Reading a nanobody interface on a DUF6922 protein

A tryptophan on a loop is the most distinctive residue at this site on the target, a DUF6922 domain-containing protein from Flavobacteriaceae. The binder is a nanobody, numbered sequentially along its chain. No lab measurement is involved: every structure and outcome is computed.

Target sequence: MKIVSLDLQSIPTVIFWDMDIKKISLNRDYKIIISRILMFTNKAYFDNNIKVLEKKFSVKKIISAVVESTDRISDEICSLLSQKYDITFNSKYSS

Starting nanobody: DVQLVESGGGLVQPGGSLRLSCAASESIFSDEVMAWYRQGPGEQRELVAVIAGETRKGYADSVKGRFTISRDNAKNMVYLLMSNLRPEDTAVYYCNRGPDDPWGQGTQVTVSS

Predicted structure:
């Protein structure tokens, strides 16, 4: 999934099945927003989607969201994130 | 990797209904997120519906109220019940667990009078 912006009107509601989209706050909900966008990111869209996230969130917020994520972020995206941010984490979906 | 096989597509008139099925090659944990995507001619694959666990569901605005995603964990199946179909729903439909898993061949849905 390619993300154009984080304006609430542009956020795909399909990936926020457990939230009221009208009540989403980028400051309060950043961990779930970042995690869900990355869950639906593939290699082809990684550079685009990470740039969109970096426009709105600090690297520290992105790292904390990735480290704390329980969503299925692909092994390939986890590898790209680890290389980009010099982080290490264990995905529960990695074999 | 999980292999997924889609079926149940066909030619249907506007206003009609279809149920798509997604068979998994191995057990899917009940807490895993499963999704349906579709790709129209010359278009990118778009996310249509998501099921998280047994009861949590998300839908694209274009299909909300018309499509229902469901799962049968005992049979390793995911379903997409499509109602009140429109010509713009014409696409190849795919199910997927995540980008690490290969995409299946999909199942063609054609809505035409």
């Amino acid at each position: 999934m390619k993300i154009v912006s984080l304006d609430l009107q542009s956020i795909p509601t399909v990936i926020f099945w457990d939230m009221d989209i009208k009540k989403i706050s980028l400051n309060r909900d950043y961990k779930i927003i970042i995690s869900r966008i990355l869950m639906f990111t593939n290699k082809a869209y990684f550079d685009n989607n990470i740039k969109v996230l970096e426009k709105k969130f600090s690297v520290k917020k992105i790292i904390s969201a990735v480290v704390e994520s329980t969503d299925r972020i692909s092994d390939e995206i986890c590898s790209l994130l680890s290389q980009k941010y010099d982080i290490t984490f264990n995905s529960k979906y990695s074999s | 990797d999980v292999q997924l096989v889609e079926s149940g597509g066909g030619l249907v008139q506007p206003g009609g209904s279809l149920r798509l099925s997604c068979a998994a090659s191995e057990s899917i944990f009940s807490d895993e997120v499963m999704a349906w995507y579709r790709q129209g001619p010359g278009e990118q694959r778009e996310l249509v519906a998501v099921i998280a666990g047994e009861t949590r569901k998300g839908y694209a605005d274009s299909v909300k109220g018309r499509f229902t995603i469901s799962r049968d964990n005992a049979k390793n199946m995911v379903y997409l019940l499509m109602s009140n179909l429109r010509p713009e729903d014409t696409a190849v439909y795919y199910c997927n667990r995540g980008p690490d898993d290969p995409w299946g061949q999909g199942t063609q849905v054609t809505v035409s009078s």

That tryptophan, target W17, initially meets binder V33 in CDR1 and V50, A52 and R56 in CDR2, two of the nanobody's three binding loops. Binder E32 forms a salt bridge with target R72, framework L47 rests against target V14 and F40, and CDR3 reaches target N42, S74 and D75. Each mutant is built on the template, the best design so far, and replaces it only if predicted to bind better.

1. Problem: Is it favourable to change E to F at position 32, P to H at 99 and D to T at 100? Solution: No, predicted binding is far worse. Binder F32 only grazes target R72, H99 keeps target N42 but loses S74, and T100 has no lasting contact. Phenylalanine cannot supply the salt bridge, which may be part of the cost.

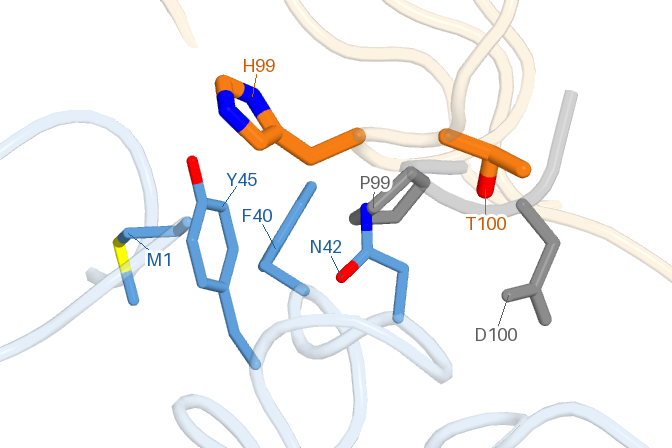
P to H at 99 and D to T at 100 near target F40 and N42, with the old binder overlaid on the new pose, old side chains gray, new ones orange and target residues blue. In every panel, a dashed line is a polar contact in that particular model; only those that persist from model to model count as bonds in the text.

2. Problem: How does a mutant with Y to I at position 59 and P to L at 99 compare with the template? Solution: Its predicted affinity falls far short. Previously, binder Y59 in CDR2 brushes target T13 and V14, while P99 sits against target N42 and S74. The mutant cannot be placed reliably, so contacts offer no explanation.

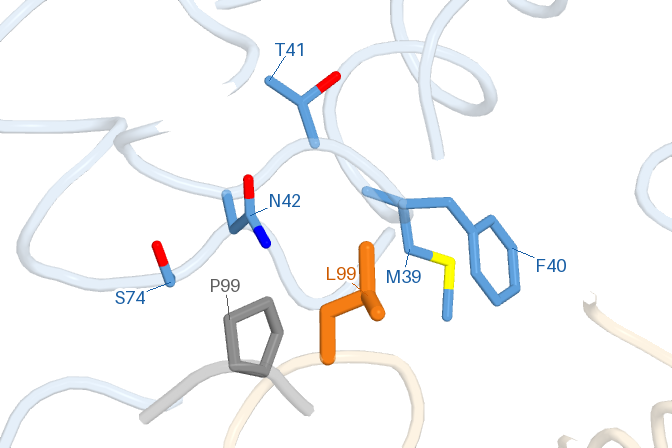
P to L at 99, overlaid on the earlier pose, near target N42 and S74.

3. Problem: Which way does binding move with D to I at position 31, E to D at 32 and A to L at 52? Solution: Steeply downward in the prediction, with no trustworthy pose. Aspartate keeps the charge but may be too short to reach target R72, and leucine might crowd target W17 where alanine fits. Binder D31 has no lasting contact to lose.

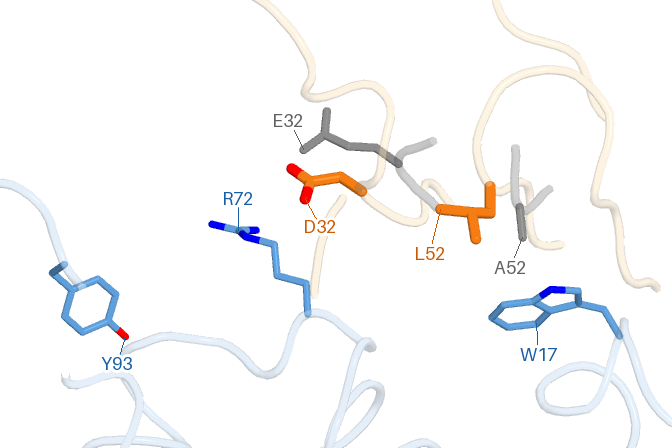
E to D at 32 and A to L at 52, with target W17 and R72.

4. Problem: Gain, loss or wash for R to L at position 56, R to Y at 97 and P to G at 99? Solution: A predicted loss. Binder L56 still lies against target W17, but Y97 loses target R72 and G99 hardly reaches target N42. The original R97 touches R72 despite their shared positive charge, and that packing may outweigh the repulsion.

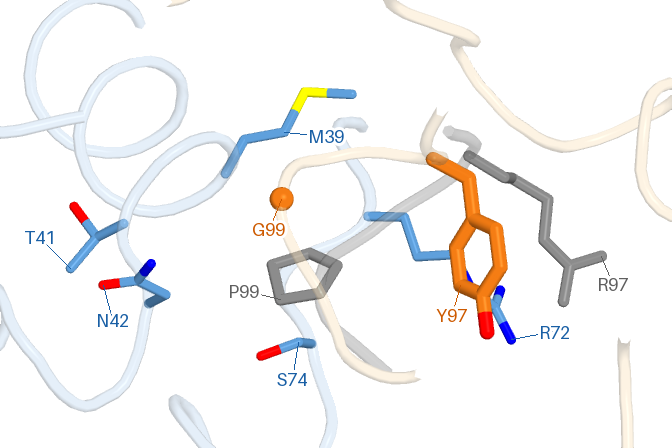
R to Y at 97 and P to G at 99, with target N42, R72 and S74.

5. Problem: Does it help to change V to M at position 33, R to L at 56 and R to E at 97? Solution: No, predicted binding weakens. Binder M33 keeps target W17 but trades M39 for F40, while L56 shifts from target W17 to D18. Binder E97 looks like a natural partner for target R72, yet scarcely touches it: opposite charges also need suitable geometry.

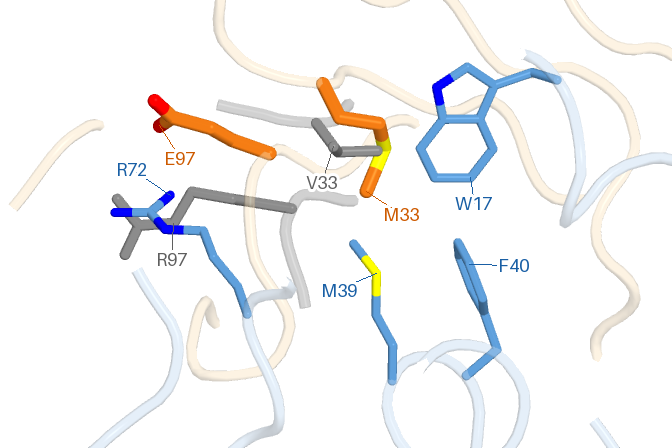
V to M at 33 and R to E at 97, with target W17, M39, F40 and R72.

6. Problem: How do G to S at position 58 and D to Y at 100 fare against the template? Solution: The mutant outperforms it in predicted affinity and becomes the template. Where glycine makes only glancing contact, binder S58 hydrogen-bonds to the backbone of target V14 and packs against V14 and W17. Binder Y100 keeps target S74 and gives up a hydrogen bond to D75, but also removes a negative charge beside that aspartate. Either mutation could be responsible.

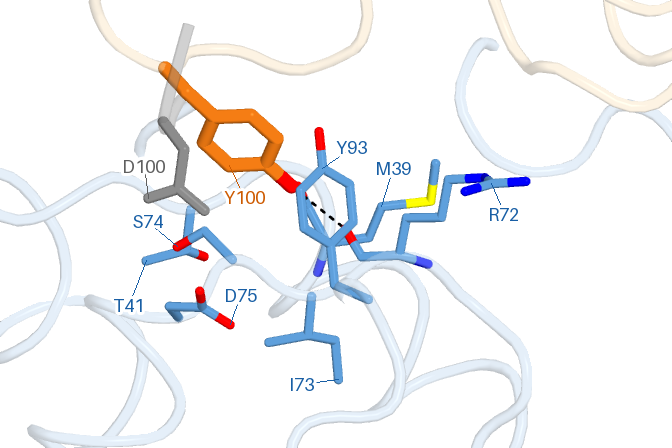
D to Y at 100, with target R72, S74 and D75.

7. Problem: Where does binding go with K to I at position 57, S to G at 58 and Y to D at 100? Solution: Sharply down, by prediction. Binder G58 loses the hydrogen bond to target V14, and D100 bonds to the backbone of target D75 and E76 but lies near the negative E76 side chain. This is simply the starting design plus I57, which, like the lysine, only skims target W17.

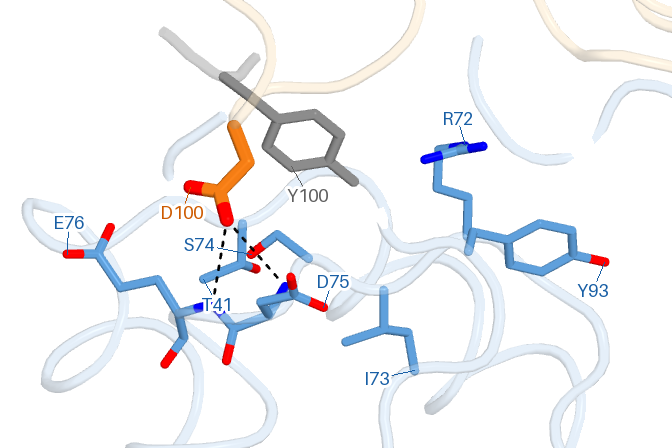
Y to D at 100, with target S74, D75 and E76.

8. Problem: A quick check on M to L at position 34, R to K at 56 and P to E at 99: gain, loss or wash? Solution: A predicted gain, and all three are carried forward. Binder E99 keeps proline's contacts with target F40 and T41 and adds a backbone-to-backbone hydrogen bond with target M39. Proline lacks an amide hydrogen, so replacing it may permit that bond, though the mutation is not tested alone. Binder K56 retains target W17 and D18, and position 34 stays off the interface.

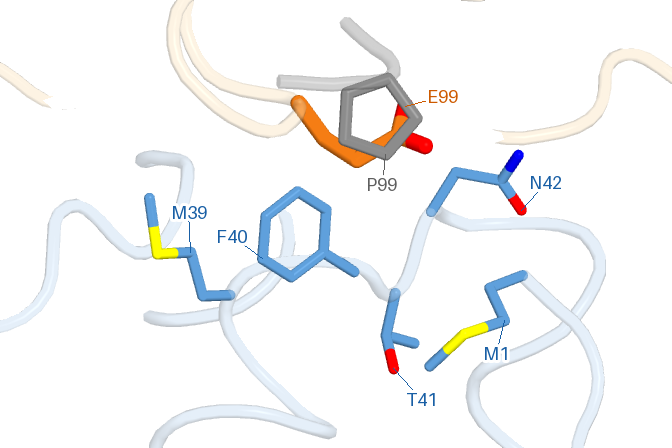
P to E at 99, with target M39, F40 and T41.

9. Problem: Are K to L at position 56 and Y to Q at 100 favourable together? Solution: No, modelled binding is much weaker. Binder L56 keeps target W17 but loses D18. In this template, binder Y100 lies against target R72, S74 and Y93 and hydrogen-bonds to the Y93 backbone, whereas Q100 retains only S74. New hydrogen bonds from binder E99 to target M1 and N42 apparently cannot compensate.

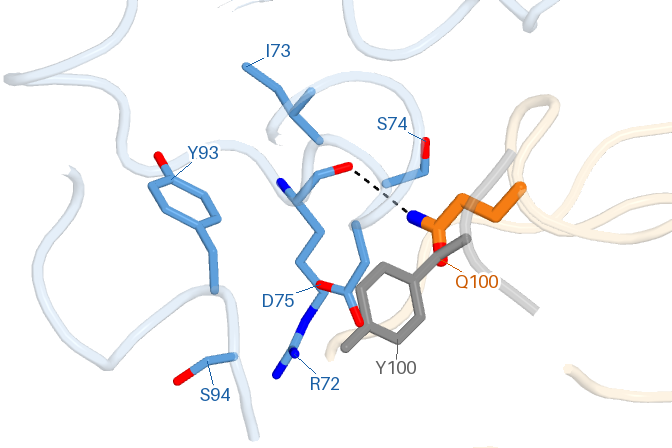
Y to Q at 100, with target R72, S74 and Y93.

10. Problem: How does a mutant with Y to F at position 59, E to L at 99 and Y to L at 100 compare? Solution: Its predicted affinity closely matches the template, which stays. Binder F59 remains peripheral, L99 rests on target F40, T41 and N42, and L100 on target R72 and S74. The hydrogen bonds to target M39 and Y93 disappear, suggesting that nonpolar packing can stand in for them.

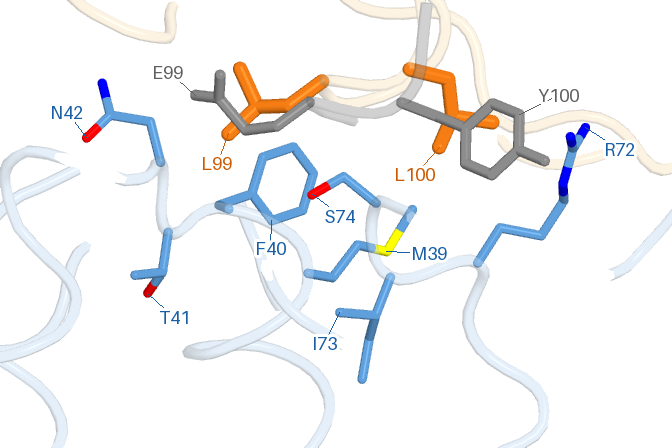
E to L at 99 and Y to L at 100, with target F40, T41, R72 and S74.

11. Problem: Which direction does binding take with E to W at position 32, S to N at 58 and G to Y at 98? Solution: Far downward in the model, and the pose is too uncertain to read. Tryptophan cannot form the salt bridge with target R72. The larger residues might also crowd target V14 and W17 at binder position 58, or target M39 and F40 at 98.

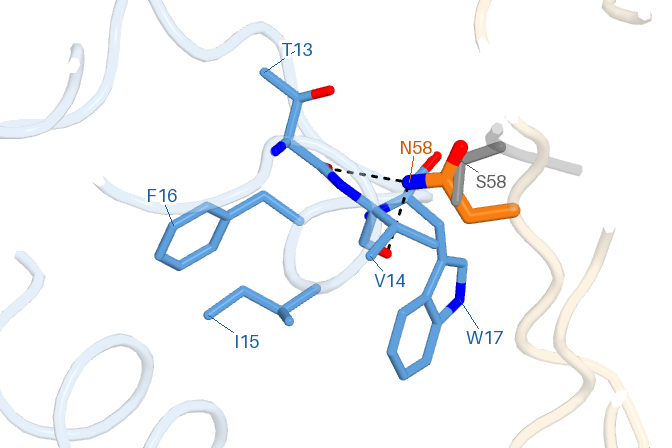
S to N at 58, with target V14 and W17.

12. Problem: Gain, loss or wash for V to I at position 33, K to N at 56 and R to W at 97? Solution: A large predicted loss. Binder I33 still meets target W17 and M39, and W97 still meets target R72. Binder N56 loses target D18, and binder D101 comes near the similarly charged target E76. Removing two positive charges might matter, but these modest contact changes hardly explain the size of the drop.

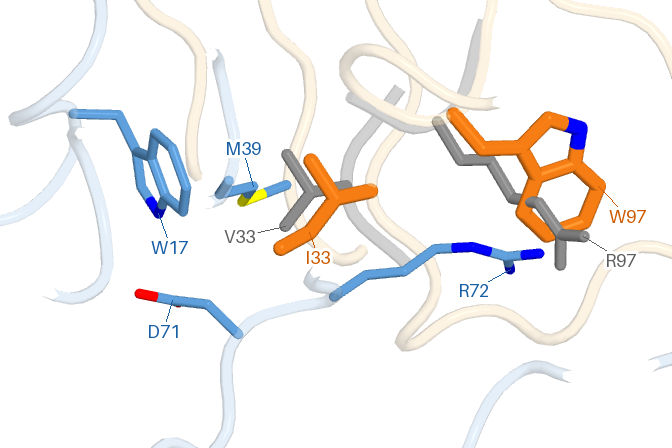
V to I at 33 and R to W at 97, with target W17, M39 and R72.

13. Problem: Is it beneficial to restore S to G at position 58 and E to P at 99? Solution: No, the prediction is unfavourable. Binder G58 loses the hydrogen bond to target V14, and P99 loses the one to target M39 while still touching F40. Binder K56 and R97 also slip from target D18 and R72, respectively. The lost backbone bonds plausibly contribute.

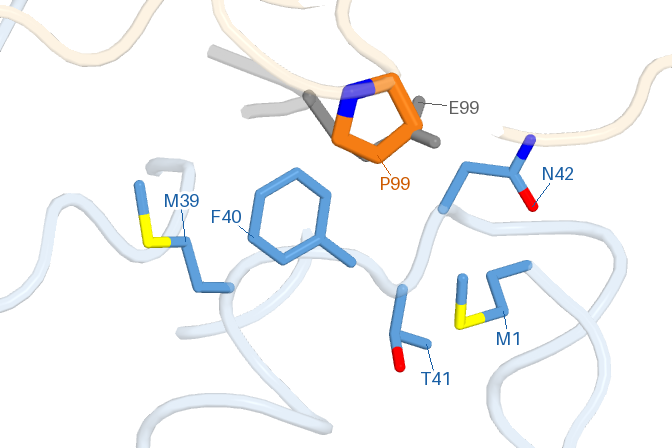
E to P at 99, with target M39, F40 and N42.

14. Problem: How do A to E at position 52, S to G at 58 and Y to D at 100 measure up? Solution: The mutant beats the template in predicted affinity and replaces it. Binder E52 adds a hydrogen bond to its packing on target W17, despite the nearby negative target D18. Binder D100 leaves target S74 and Y93 and forms a salt bridge with R72. These gains seem to outweigh G58 losing its bond to target V14 and binder K56 drifting away. The mutations at 58 and 100 also appear in mutant 7, so their surroundings likely matter.

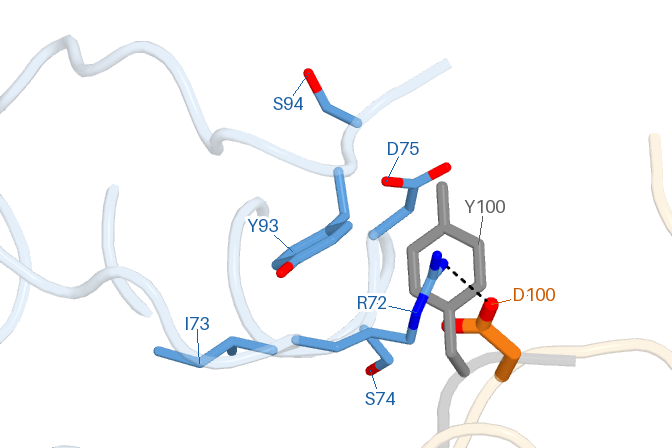
Y to D at 100, with target R72, S74 and Y93.

15. Problem: Which way does binding shift with V to M at position 33 and K to S at 56? Solution: Downward, as modelled. Binder M33 adds target F40 to W17 and M39, while S56 loses only a faint contact with target D18. Methionine may fit less neatly than compact valine, or lysine's charge may help beside the acidic residues. The contacts do not settle it.

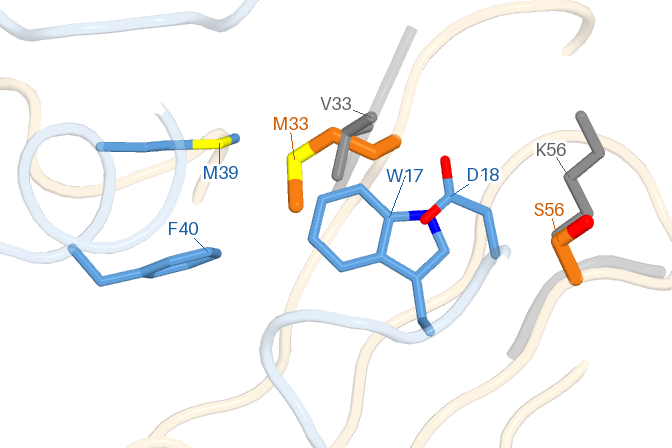
V to M at 33 and K to S at 56, with target W17, D18, M39 and F40.

16. Problem: Do Y to S at position 59, R to W at 97 and E to H at 99 make a gain, a loss or a wash? Solution: A heavy predicted loss. Binder S59 remains marginal, W97 keeps target R72, and H99 adds target N42 to F40. Binder D100 no longer packs against R72, hinting that the bulky tryptophan disturbs CDR3.

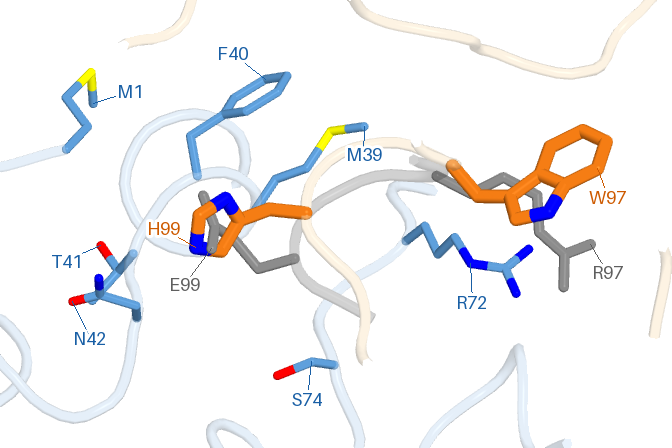
R to W at 97 and E to H at 99, with target F40, N42 and R72.

17. Problem: Are G to Y at position 58 and R to N at 97 favourable? Solution: No, predicted binding falls greatly, and no dependable pose emerges. Tyrosine may be too large for glycine's place beside target V14 and W17, and asparagine may be too short to match arginine's contact with target R72.

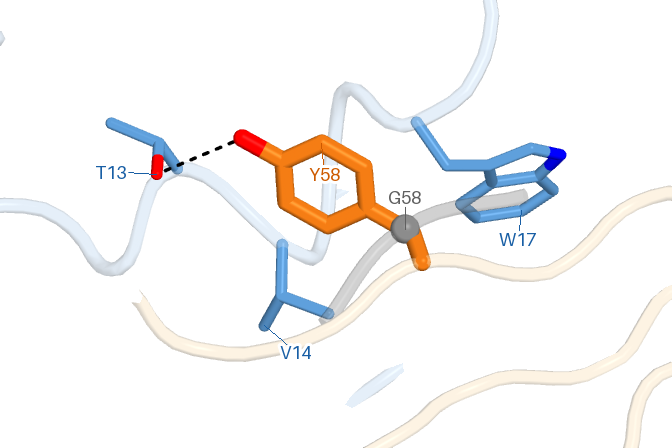
G to Y at 58, with target T13, V14 and W17.

The best design is mutant 14, which has a confidently modelled interface and is predicted to bind far better than the start. Its net mutations are M to L at position 34, A to E at 52, R to K at 56 and P to E at 99.

Final nanobody: DVQLVESGGGLVQPGGSLRLSCAASESIFSDEVLAWYRQGPGEQRELVAVIEGETKKGYADSVKGRFTISRDNAKNMVYLLMSNLRPEDTAVYYCNRGEDDPWGQGTQVTVSS

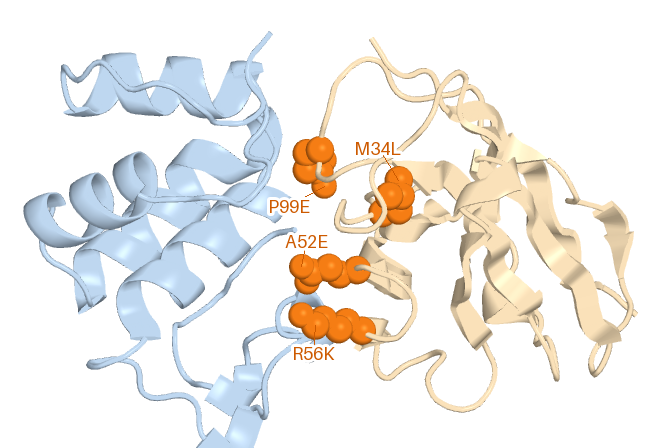
The final complex, with the target pale blue, the binder pale orange and side chains that differ from the start as orange spheres.

What does this target want? The predictions favour covering target W17 with compact nonpolar side chains, binder V33 and V50, alongside a hydrogen-bonding E52. Target V14, F40 and Y45 meet the framework through binder L47, Y37 and Q44, and target F40 also takes binder position 99, where glutamate or leucine can serve. Around target R72, the predictions favour acidic binder E32 and D100 together with R97, although tyrosine and leucine are also workable at 100.

Because mutations always come in groups, the warnings are inferences. Every mutant replacing binder E32, V33 or R97 is predicted to bind worse, as is every one that removes the positive charge at 56 or the aromatic ring at 59. The predictions favour keeping those features, holding position 58 to glycine or serine, and avoiding the assumption that a bulkier side chain or an opposite charge will improve the fit.